# Nanobody substitutions at the LSm3 interface

The target was U6 snRNA-associated Sm-like protein LSm3, a subunit of eukaryotic RNA-binding LSm rings. The site lay mainly across its β-strands, where hydrophobic side chains were bordered by charged ones.

Target sequence: MADEVEQPPSTNTVEEPLDLIRLSLDERIYVKMRNDRELRGRLHAYDQHLNMILGDVEETVTTVEIDEETYEELYKSTKRNIPMLFVRGDGVVLVAPPLRVG

Starting nanobody: EVQLVESGGGLVQPGGSLRLSCAASGFTDRILAMAWYRQAPGKGRELVAGIFASGVTHYADSVKGRFTISRDNAKNTLYLQMNSLRPEDTAVYYCAAAVDDYSDTMEEDHWGQGTLVTVSS

Predicted starting complex, target first:
């Protein structure tokens, strides 16, 4: 039986975020930015600093308001579509496949 | 501010080649990425190819193997070498730049005025 240990090259642990992004090339990707901003779009390109070019992007921005009477947190989301968006890698909190597969 | 000027468009026969140029001026050291887009009549604008300041490139599937994006940093000029042109490549081609404004994301809102490429016999 051939060597079936699926070990990546020697730098796997250092490059795990880039490995996830590489697998998402030309696929839809979820990107969480700081400041409660979420992006879902097609990953067209990326570089070693996690800068990305996304296409057909749906941006969701969530804000929290406090109800003055009940003091409950009220979450409001706004969405917009952005045909092309450059994303700075240093503003990215999380990248993942889209949460909804269907 | 960054200003972009395209050139090199024209009429070419199927199978032919063209090289587009995009001269960038202004605060070009703030450019994070540049790209070529195209818009055919009655269609939306689509990404053709992009290049990051790091030199990493990306191509739309429809042009892979036929088009090559490059940038001459000394001249602040972006190029698109288009080979094996087809009638469906007919479009207005736009140069675009993502310019660092210190926000987390930049919509590509620095555009040239476009150069027309017509592929027809």
């Amino acid at each position: 039986m051939a060597d079936e240990v699926e070990q990546p090259p020697s730098t796997n642990t250092v490059e795990e975020p880039l490995d996830l992004i590489r697998l998402s090339l030309d696929e839809r990707i979820y990107v969480k930015m700081r400041n409660d901003r979420e992006l879902r779009g097609r990953l067209h390109a990326y570089d070693q600093h996690l800068n990305m070019i996304l296409g057909d992007v749906e941006e969701t921005v969530t804000t929290v308001e406090i109800d003055e009477e009940t003091y409950e947190e009220l979450y409001k989301s706004t969405k917009r579509n952005i045909p092309m968006l450059f994303v700075r890698g240093d503003g990215v909190v999380l990248v993942a496949p889209p949460l909804r597969v269907g | 501010e960054v200003q972009l000027v395209e050139s090199g468009g024209g009429l070419v026969q199927p199978g032919g080649s063209l090289r587009l140029s995009c001269a960038a001026s202004g605060f070009t050291d703030r450019i994070l990425a540049m790209a070529w887009y195209r818009q055919a009549p009655g269609k939306g604008r689509e990404l053709v190819a992009g290049i990051f300041a790091s030199g990493v490139t990306h191509y739309a599937d429809s042009v892979k193997g036929r088009f090559t994006i490059s940038r001459d940093n000394a001249k602040n000029t972006l190029y698109l070498q288009m080979n094996s042109l087809r009638p469906e490549d007919t479009a207005v081609y736009y140069c675009a730049a993502a310019v660092d404004d210190y926000s987390d994301t930049m919509e590509e809102d620095h555009w040239g005025q476009g150069t027309l490429v017509t592929v027809s016999s």

All structures and binding changes were computed, with nothing measured in the lab. Numbering is sequential along each chain and follows no antibody scheme. Each step made one substitution in the template, meaning the best design up to that point.

## CDR3 and the target strand leading to Arg88

Step 1 was D104I. Binder Asp104 lay against target Met33, formed a salt bridge with Arg34 and shared a backbone hydrogen bond with Arg88. The change seemed to do nothing to predicted binding and was not kept. Isoleucine met target Met33 and Gly91 and retained the backbone bond, suggesting that the salt bridge was dispensable.

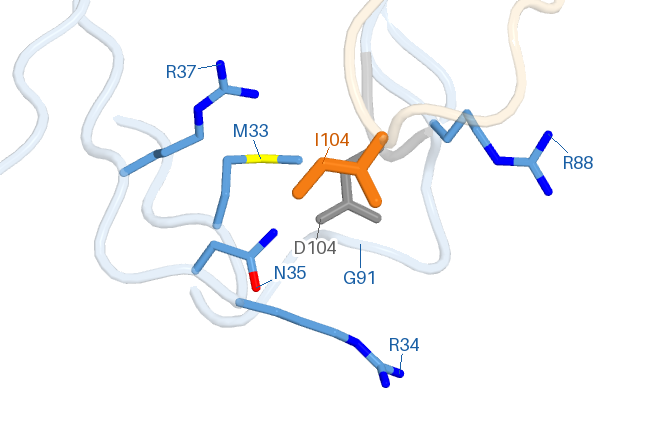
D104I near target Met33, Arg34, Arg88 and Gly91, with the old side chain gray, the new one orange and target residues blue. In every panel, a dashed line is a polar contact in that particular model; a bond that most other predictions lack is treated as absent in the text.

Step 2, E108F, replaced a glutamate that only grazed target Ile53 and Met84. In the predictions it appeared to boost binding, and the variant became the template. Phenylalanine settled against target Ile53, Met84, Leu85 and Phe86 and made a backbone hydrogen bond with Met84. This nonpolar patch probably suited a ring better than a carboxylate, which is costly to remove from water.

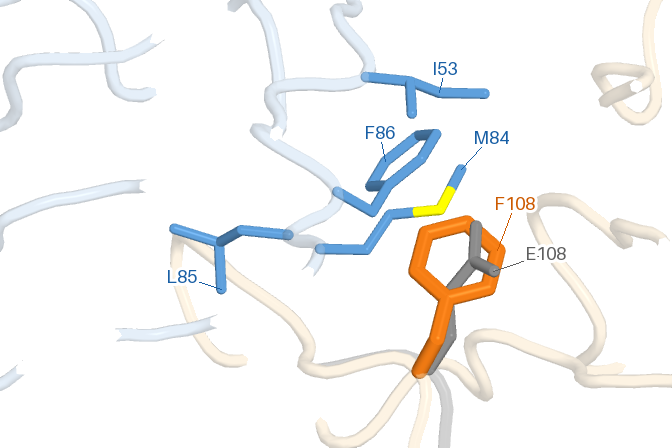
E108F beside target Ile53, Met84, Leu85 and Phe86.

Step 3, Y102F, removed the hydroxyl from a tyrosine that scarcely reached target Arg88. The modelled complex was likely no tighter or looser, so the template stood. Phenylalanine was equally peripheral, and the hydroxyl apparently contributed little.

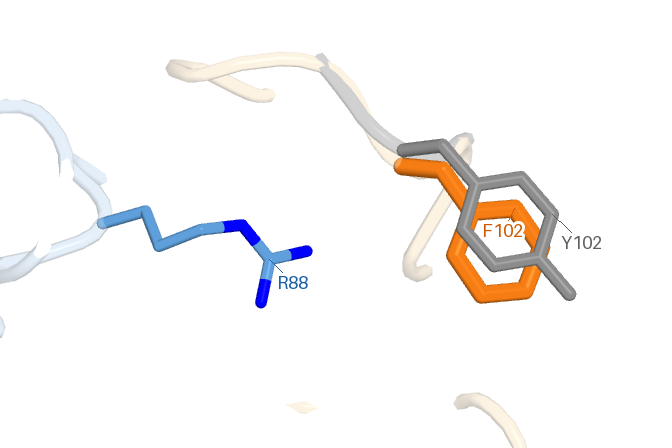
Y102F near target Arg88.

Step 4, D100P, replaced an aspartate that formed a salt bridge with target Arg88. With proline installed, the nanobody was predicted to be an inferior binder and was set aside. Proline only brushed Arg88, and contacts shifted elsewhere, including loss of the salt bridge from binder Lys64 to target Asp26. Its constrained backbone may have distorted CDR3.

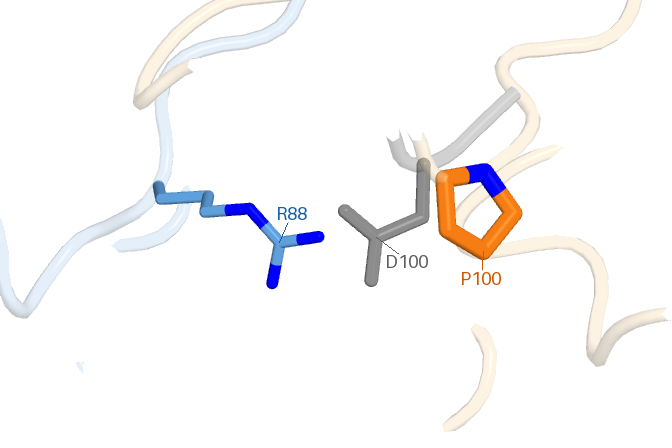
D100P near target Arg88.

## CDR1 and CDR2

Step 5, D29S, altered a CDR1 aspartate with no consistent target contact. Binding was expected to stay level with the template, which was retained. Serine did not engage the target either, which probably explained the result.

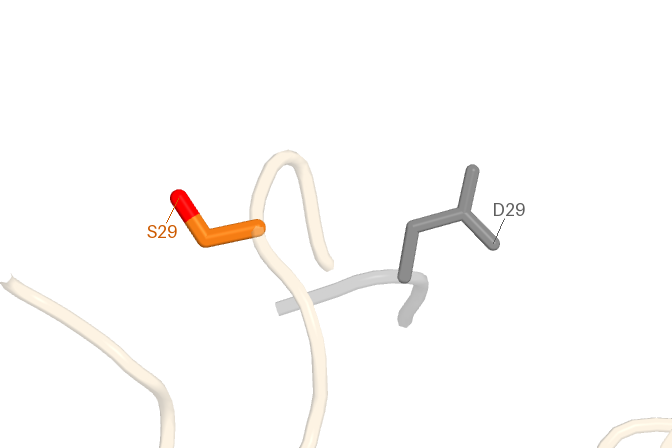
D29S, with the old binder overlaid on the new pose and no target residue close enough to draw.

Step 6 was F52M in CDR2, where the ring had rested on target Ala45, Tyr46, Asn51, Met52, Ile53 and Phe86. The change seemed to help predicted binding greatly and was carried forward. The binder's new methionine kept all these neighbours except the target's own Met52. The contacts alone did not explain so large a gain, though a flexible chain may have fitted the surface more comfortably than a rigid ring.

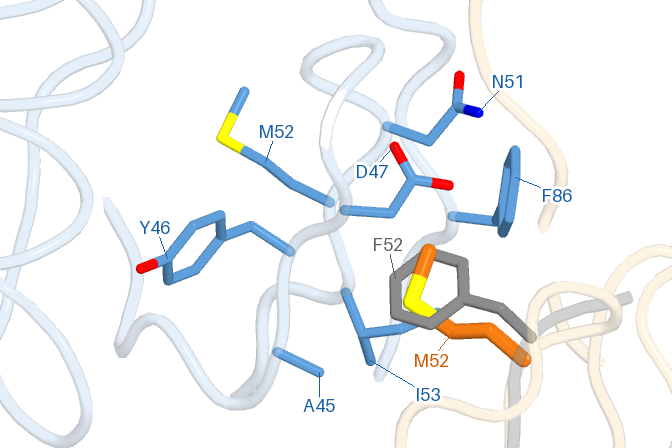
F52M among target Ala45, Tyr46, Asn51, Met52, Ile53 and Phe86.

## The acidic residues of CDR3

Step 7, D100Y, returned to the aspartate paired with target Arg88. By computation it appeared neutral, and it was not adopted. Tyrosine leaned on the arginine in place of the salt bridge. The charge thus seemed optional, supporting a backbone explanation for the proline result.

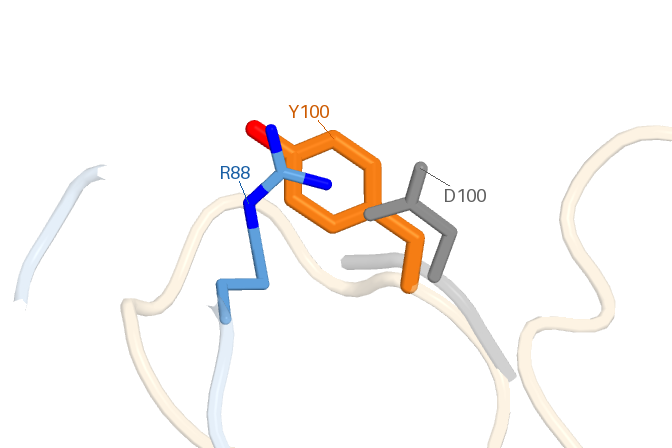
D100Y beside target Arg88.

Step 8 repeated D104I on the updated template, where binder Asp104 still contacted target Met33, Arg34 and Arg88 and sat near the similarly charged Asp90. The predicted complex was likely about as tight as before, and aspartate stayed. Isoleucine touched target Met33, Asn35 and Gly91 and preserved the backbone bond to Arg88. Relief of repulsion may have offset the lost salt bridge.

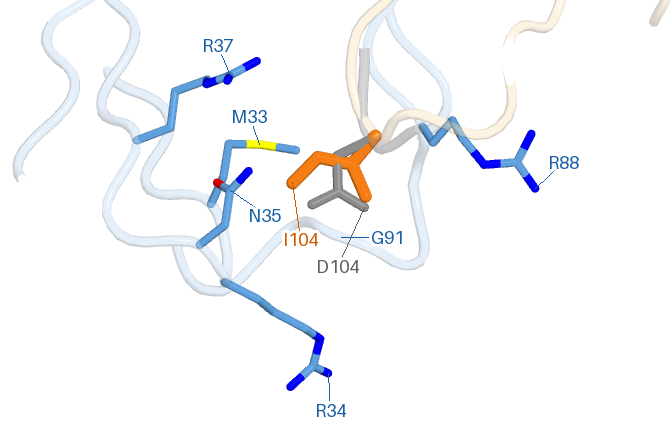
D104I among target Met33, Arg34, Asn35, Arg88 and Gly91.

Step 9, E107M, replaced a glutamate that formed a salt bridge with target Arg80 and lay along Ile82 and Leu85. With methionine in place, the nanobody was predicted to be an equivalent binder, leaving the template unchanged. Only the Ile82 contact remained, so the ion pair probably added little.

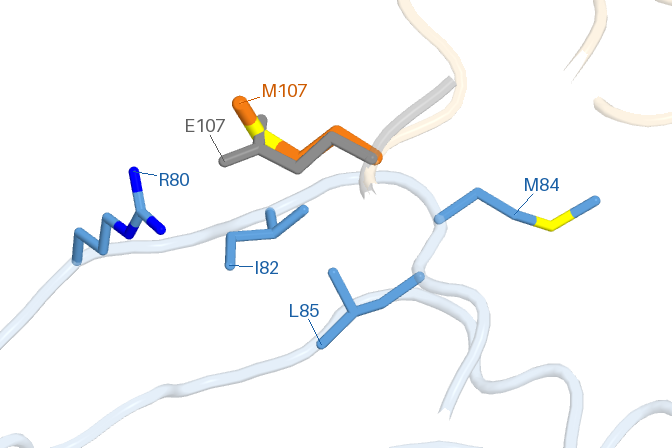
E107M near target Arg80, Ile82 and Leu85.

Step 10, E107R, reversed the charge of the same glutamate facing target Arg80. Binding was expected to match the template's, and the substitution was not kept. Arginine touched target Ile82 and brought its positive charge close to Arg80, where water may have screened the repulsion.

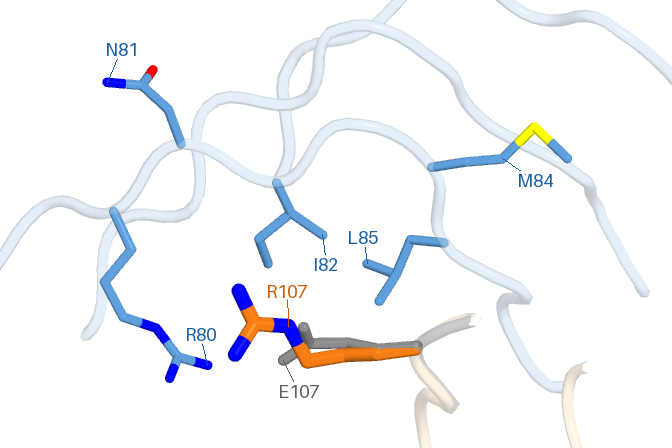
E107R near target Arg80, Asn81, Ile82 and Leu85.

## Around target Ile53, Met84 and Phe86

Step 11, A35F, enlarged a CDR1 alanine that made only glancing contact with target Met84. The change seemed to hurt predicted binding and was dropped. The ring reached target Ile53, while binder His58 and Phe108 rearranged their contacts. Its bulk may have crowded the interface enough to outweigh the added contact.

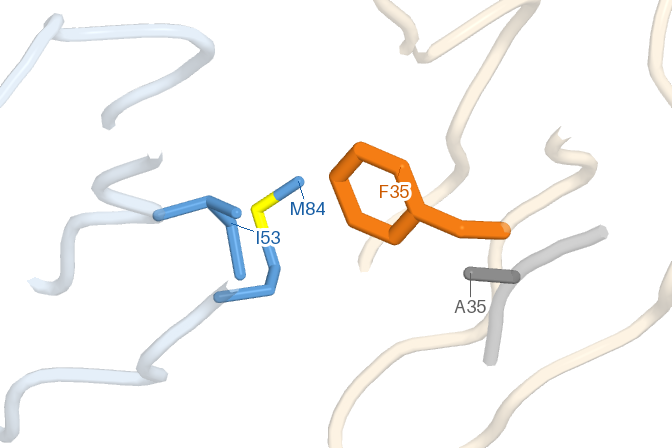
A35F beside target Ile53 and Met84.

Step 12, M52L, exchanged the binder methionine lying against target Ala45, Tyr46, Asn51, Ile53 and Phe86. As modelled, it appeared to compromise binding, so methionine remained. Leucine kept most of those partners, trading Asn51 for Asp47. Since both leucine and phenylalanine trailed methionine, the site probably preferred a slender, unbranched chain.

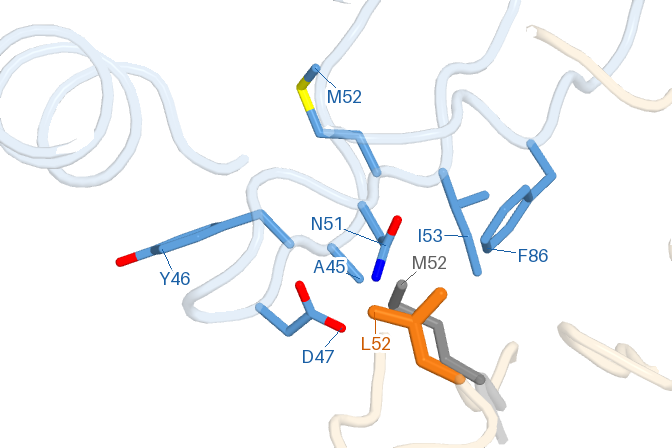
M52L among target Ala45, Tyr46, Asp47, Asn51, Ile53 and Phe86.

Step 13, M106Y, replaced a CDR3 methionine that met target Phe86 through both side-chain contact and a backbone hydrogen bond. The computed complex was likely looser than with the template, which stood. Tyrosine kept both interactions and also reached target Arg88. These contacts offered no clear explanation, although the stiffer ring may have fitted less well.

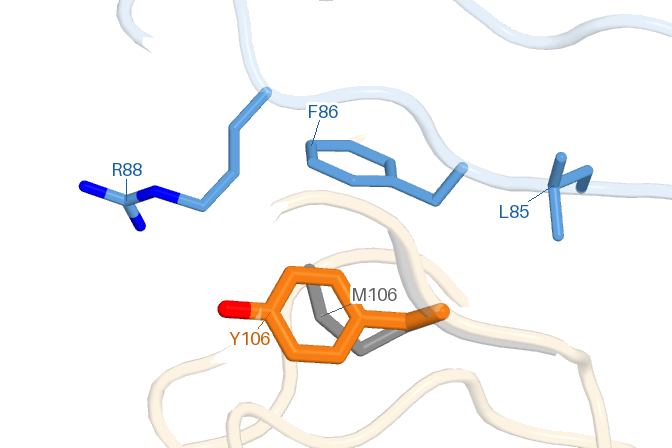
M106Y beside target Leu85, Phe86 and Arg88.

## CDR3 contacts and the CDR2 edge at target His44

Step 14, D104W, put tryptophan in place of the aspartate contacting target Met33, Arg34 and Arg88. With it installed, the nanobody was predicted to bind about equally well, and the template was retained. Tryptophan touched target Arg34, Asn35, Arg88 and Gly91, hydrogen-bonded to Asp90 and kept the backbone bond. Losses nearby may have cancelled these gains, as binder Asp100 gave up its salt bridge and binder Thr105 its hold on target Arg37.

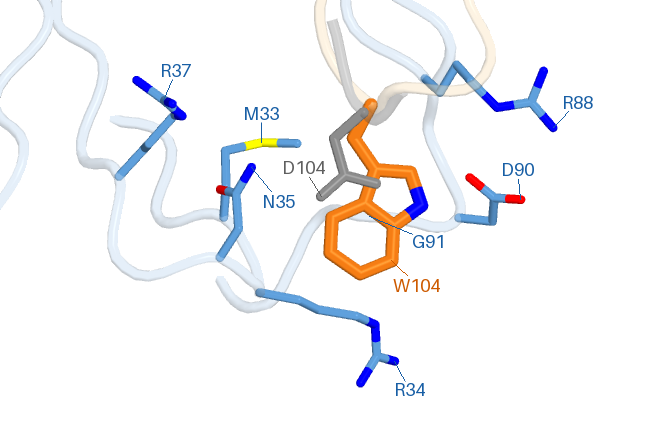
D104W among target Arg34, Asn35, Arg37, Arg88, Asp90 and Gly91.

Step 15, H58F, replaced a CDR2 histidine resting against target His44, Ala45 and Ile53. Binding was expected to increase, and this variant became the template. Phenylalanine held those contacts and added target Met84, while binder Val56 met target Asp47. A less polar ring probably suited the hydrophobic patch it shared with binder Phe108.

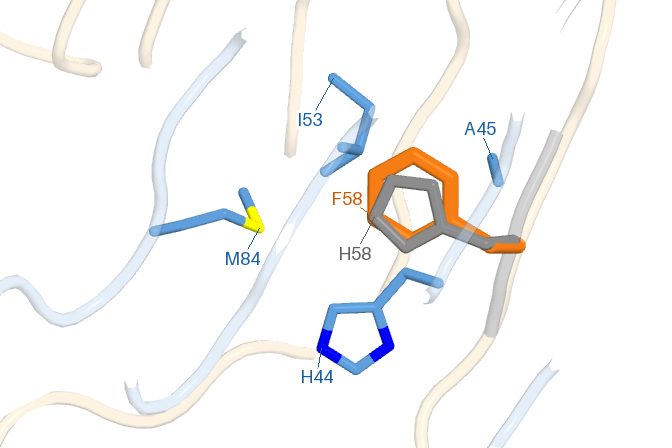
H58F beside target His44, Ala45, Ile53 and Met84.

Step 16, T105G, removed a side chain that hydrogen-bonded to target Arg37 and nestled against Arg37, Leu85 and Val87. The change seemed to hurt predicted binding severely and was discarded. Glycine merely skimmed target Arg37, Leu85 and Phe86. The Arg37 contacts had been lost without a net penalty in step 14, so the missing nonpolar packing or a floppier loop was the likelier cause.

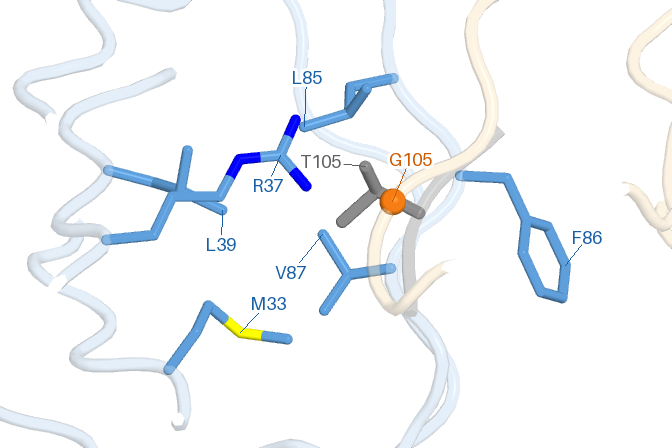
T105G near target Arg37, Leu85, Phe86 and Val87.

Step 17, D104M, again varied the aspartate next to target Met33, Arg34 and Arg88. In the predictions it appeared neutral and was not carried forward. Methionine lay along target Met33, Arg34, Asn35 and Gly91, while binder Thr105 lost its contacts with target Arg37. The backbone bond to target Arg88 survived, as in every variant here, and may have mattered more than the side chain.

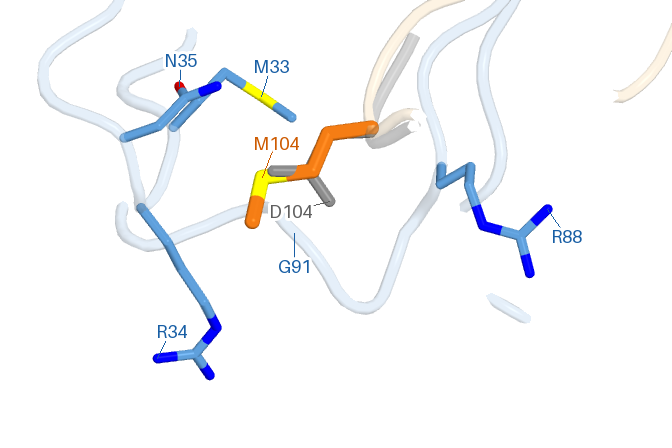
D104M among target Met33, Arg34, Asn35, Arg88 and Gly91.

Step 18, E107L, replaced the glutamate that paired with target Arg80 and touched Ile82 and Leu85. The modelled complex was likely no different in strength, so glutamate stayed. Leucine contacted only target Leu85, again suggesting that little depended on this side chain.

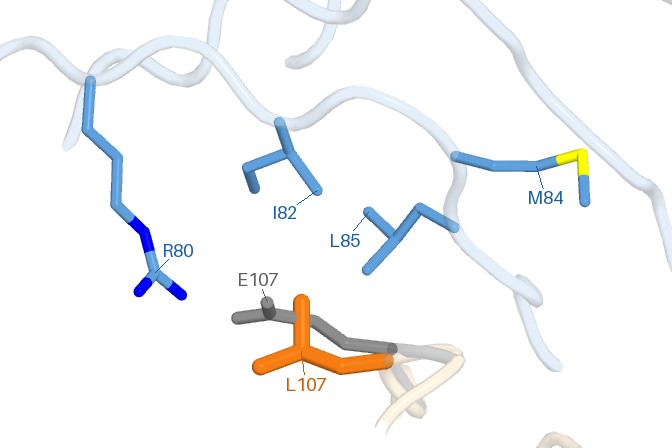
E107L near target Arg80, Ile82 and Leu85.

## The whole interface

The best design combined E108F, F52M and H58F. It was predicted to bind far better than the starting nanobody, with a confidently modelled interface.

Final sequence: EVQLVESGGGLVQPGGSLRLSCAASGFTDRILAMAWYRQAPGKGRELVAGIMASGVTFYADSVKGRFTISRDNAKNTLYLQMNSLRPEDTAVYYCAAAVDDYSDTMEFDHWGQGTLVTVSS

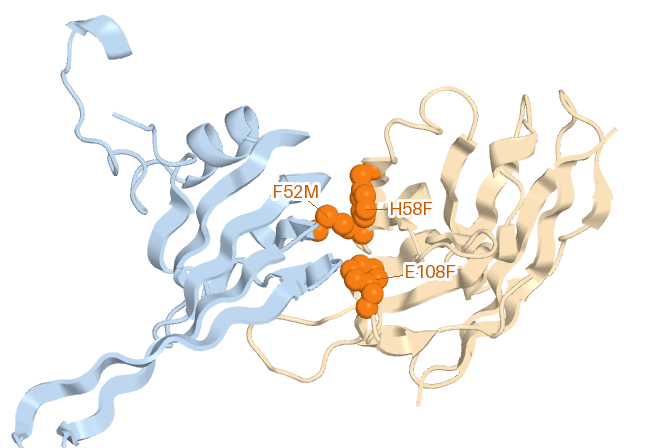
The final complex, with the target pale blue, the binder pale orange and the side chains changed by E108F, F52M and H58F as orange spheres.

The predictions favored well-fitted nonpolar side chains around target Ile53 and Met84: phenylalanine at binder positions 58 and 108, and flexible methionine at 52. Along the target strand, they favored binder Thr105 against target Leu85 and Val87, and binder Met106 against target Phe86. Backbone hydrogen bonds from binder positions 104 and 106 persisted in the best design, whereas the salt bridges from 100, 104 and 107 could each be exchanged at no predicted cost.

The binder residues to avoid, by the same predictions, were glycine at 105 above all, along with proline at 100, phenylalanine at 35, tyrosine at 106, and leucine or phenylalanine at 52. Added hydrophobic bulk appeared to help only where its shape suited the target.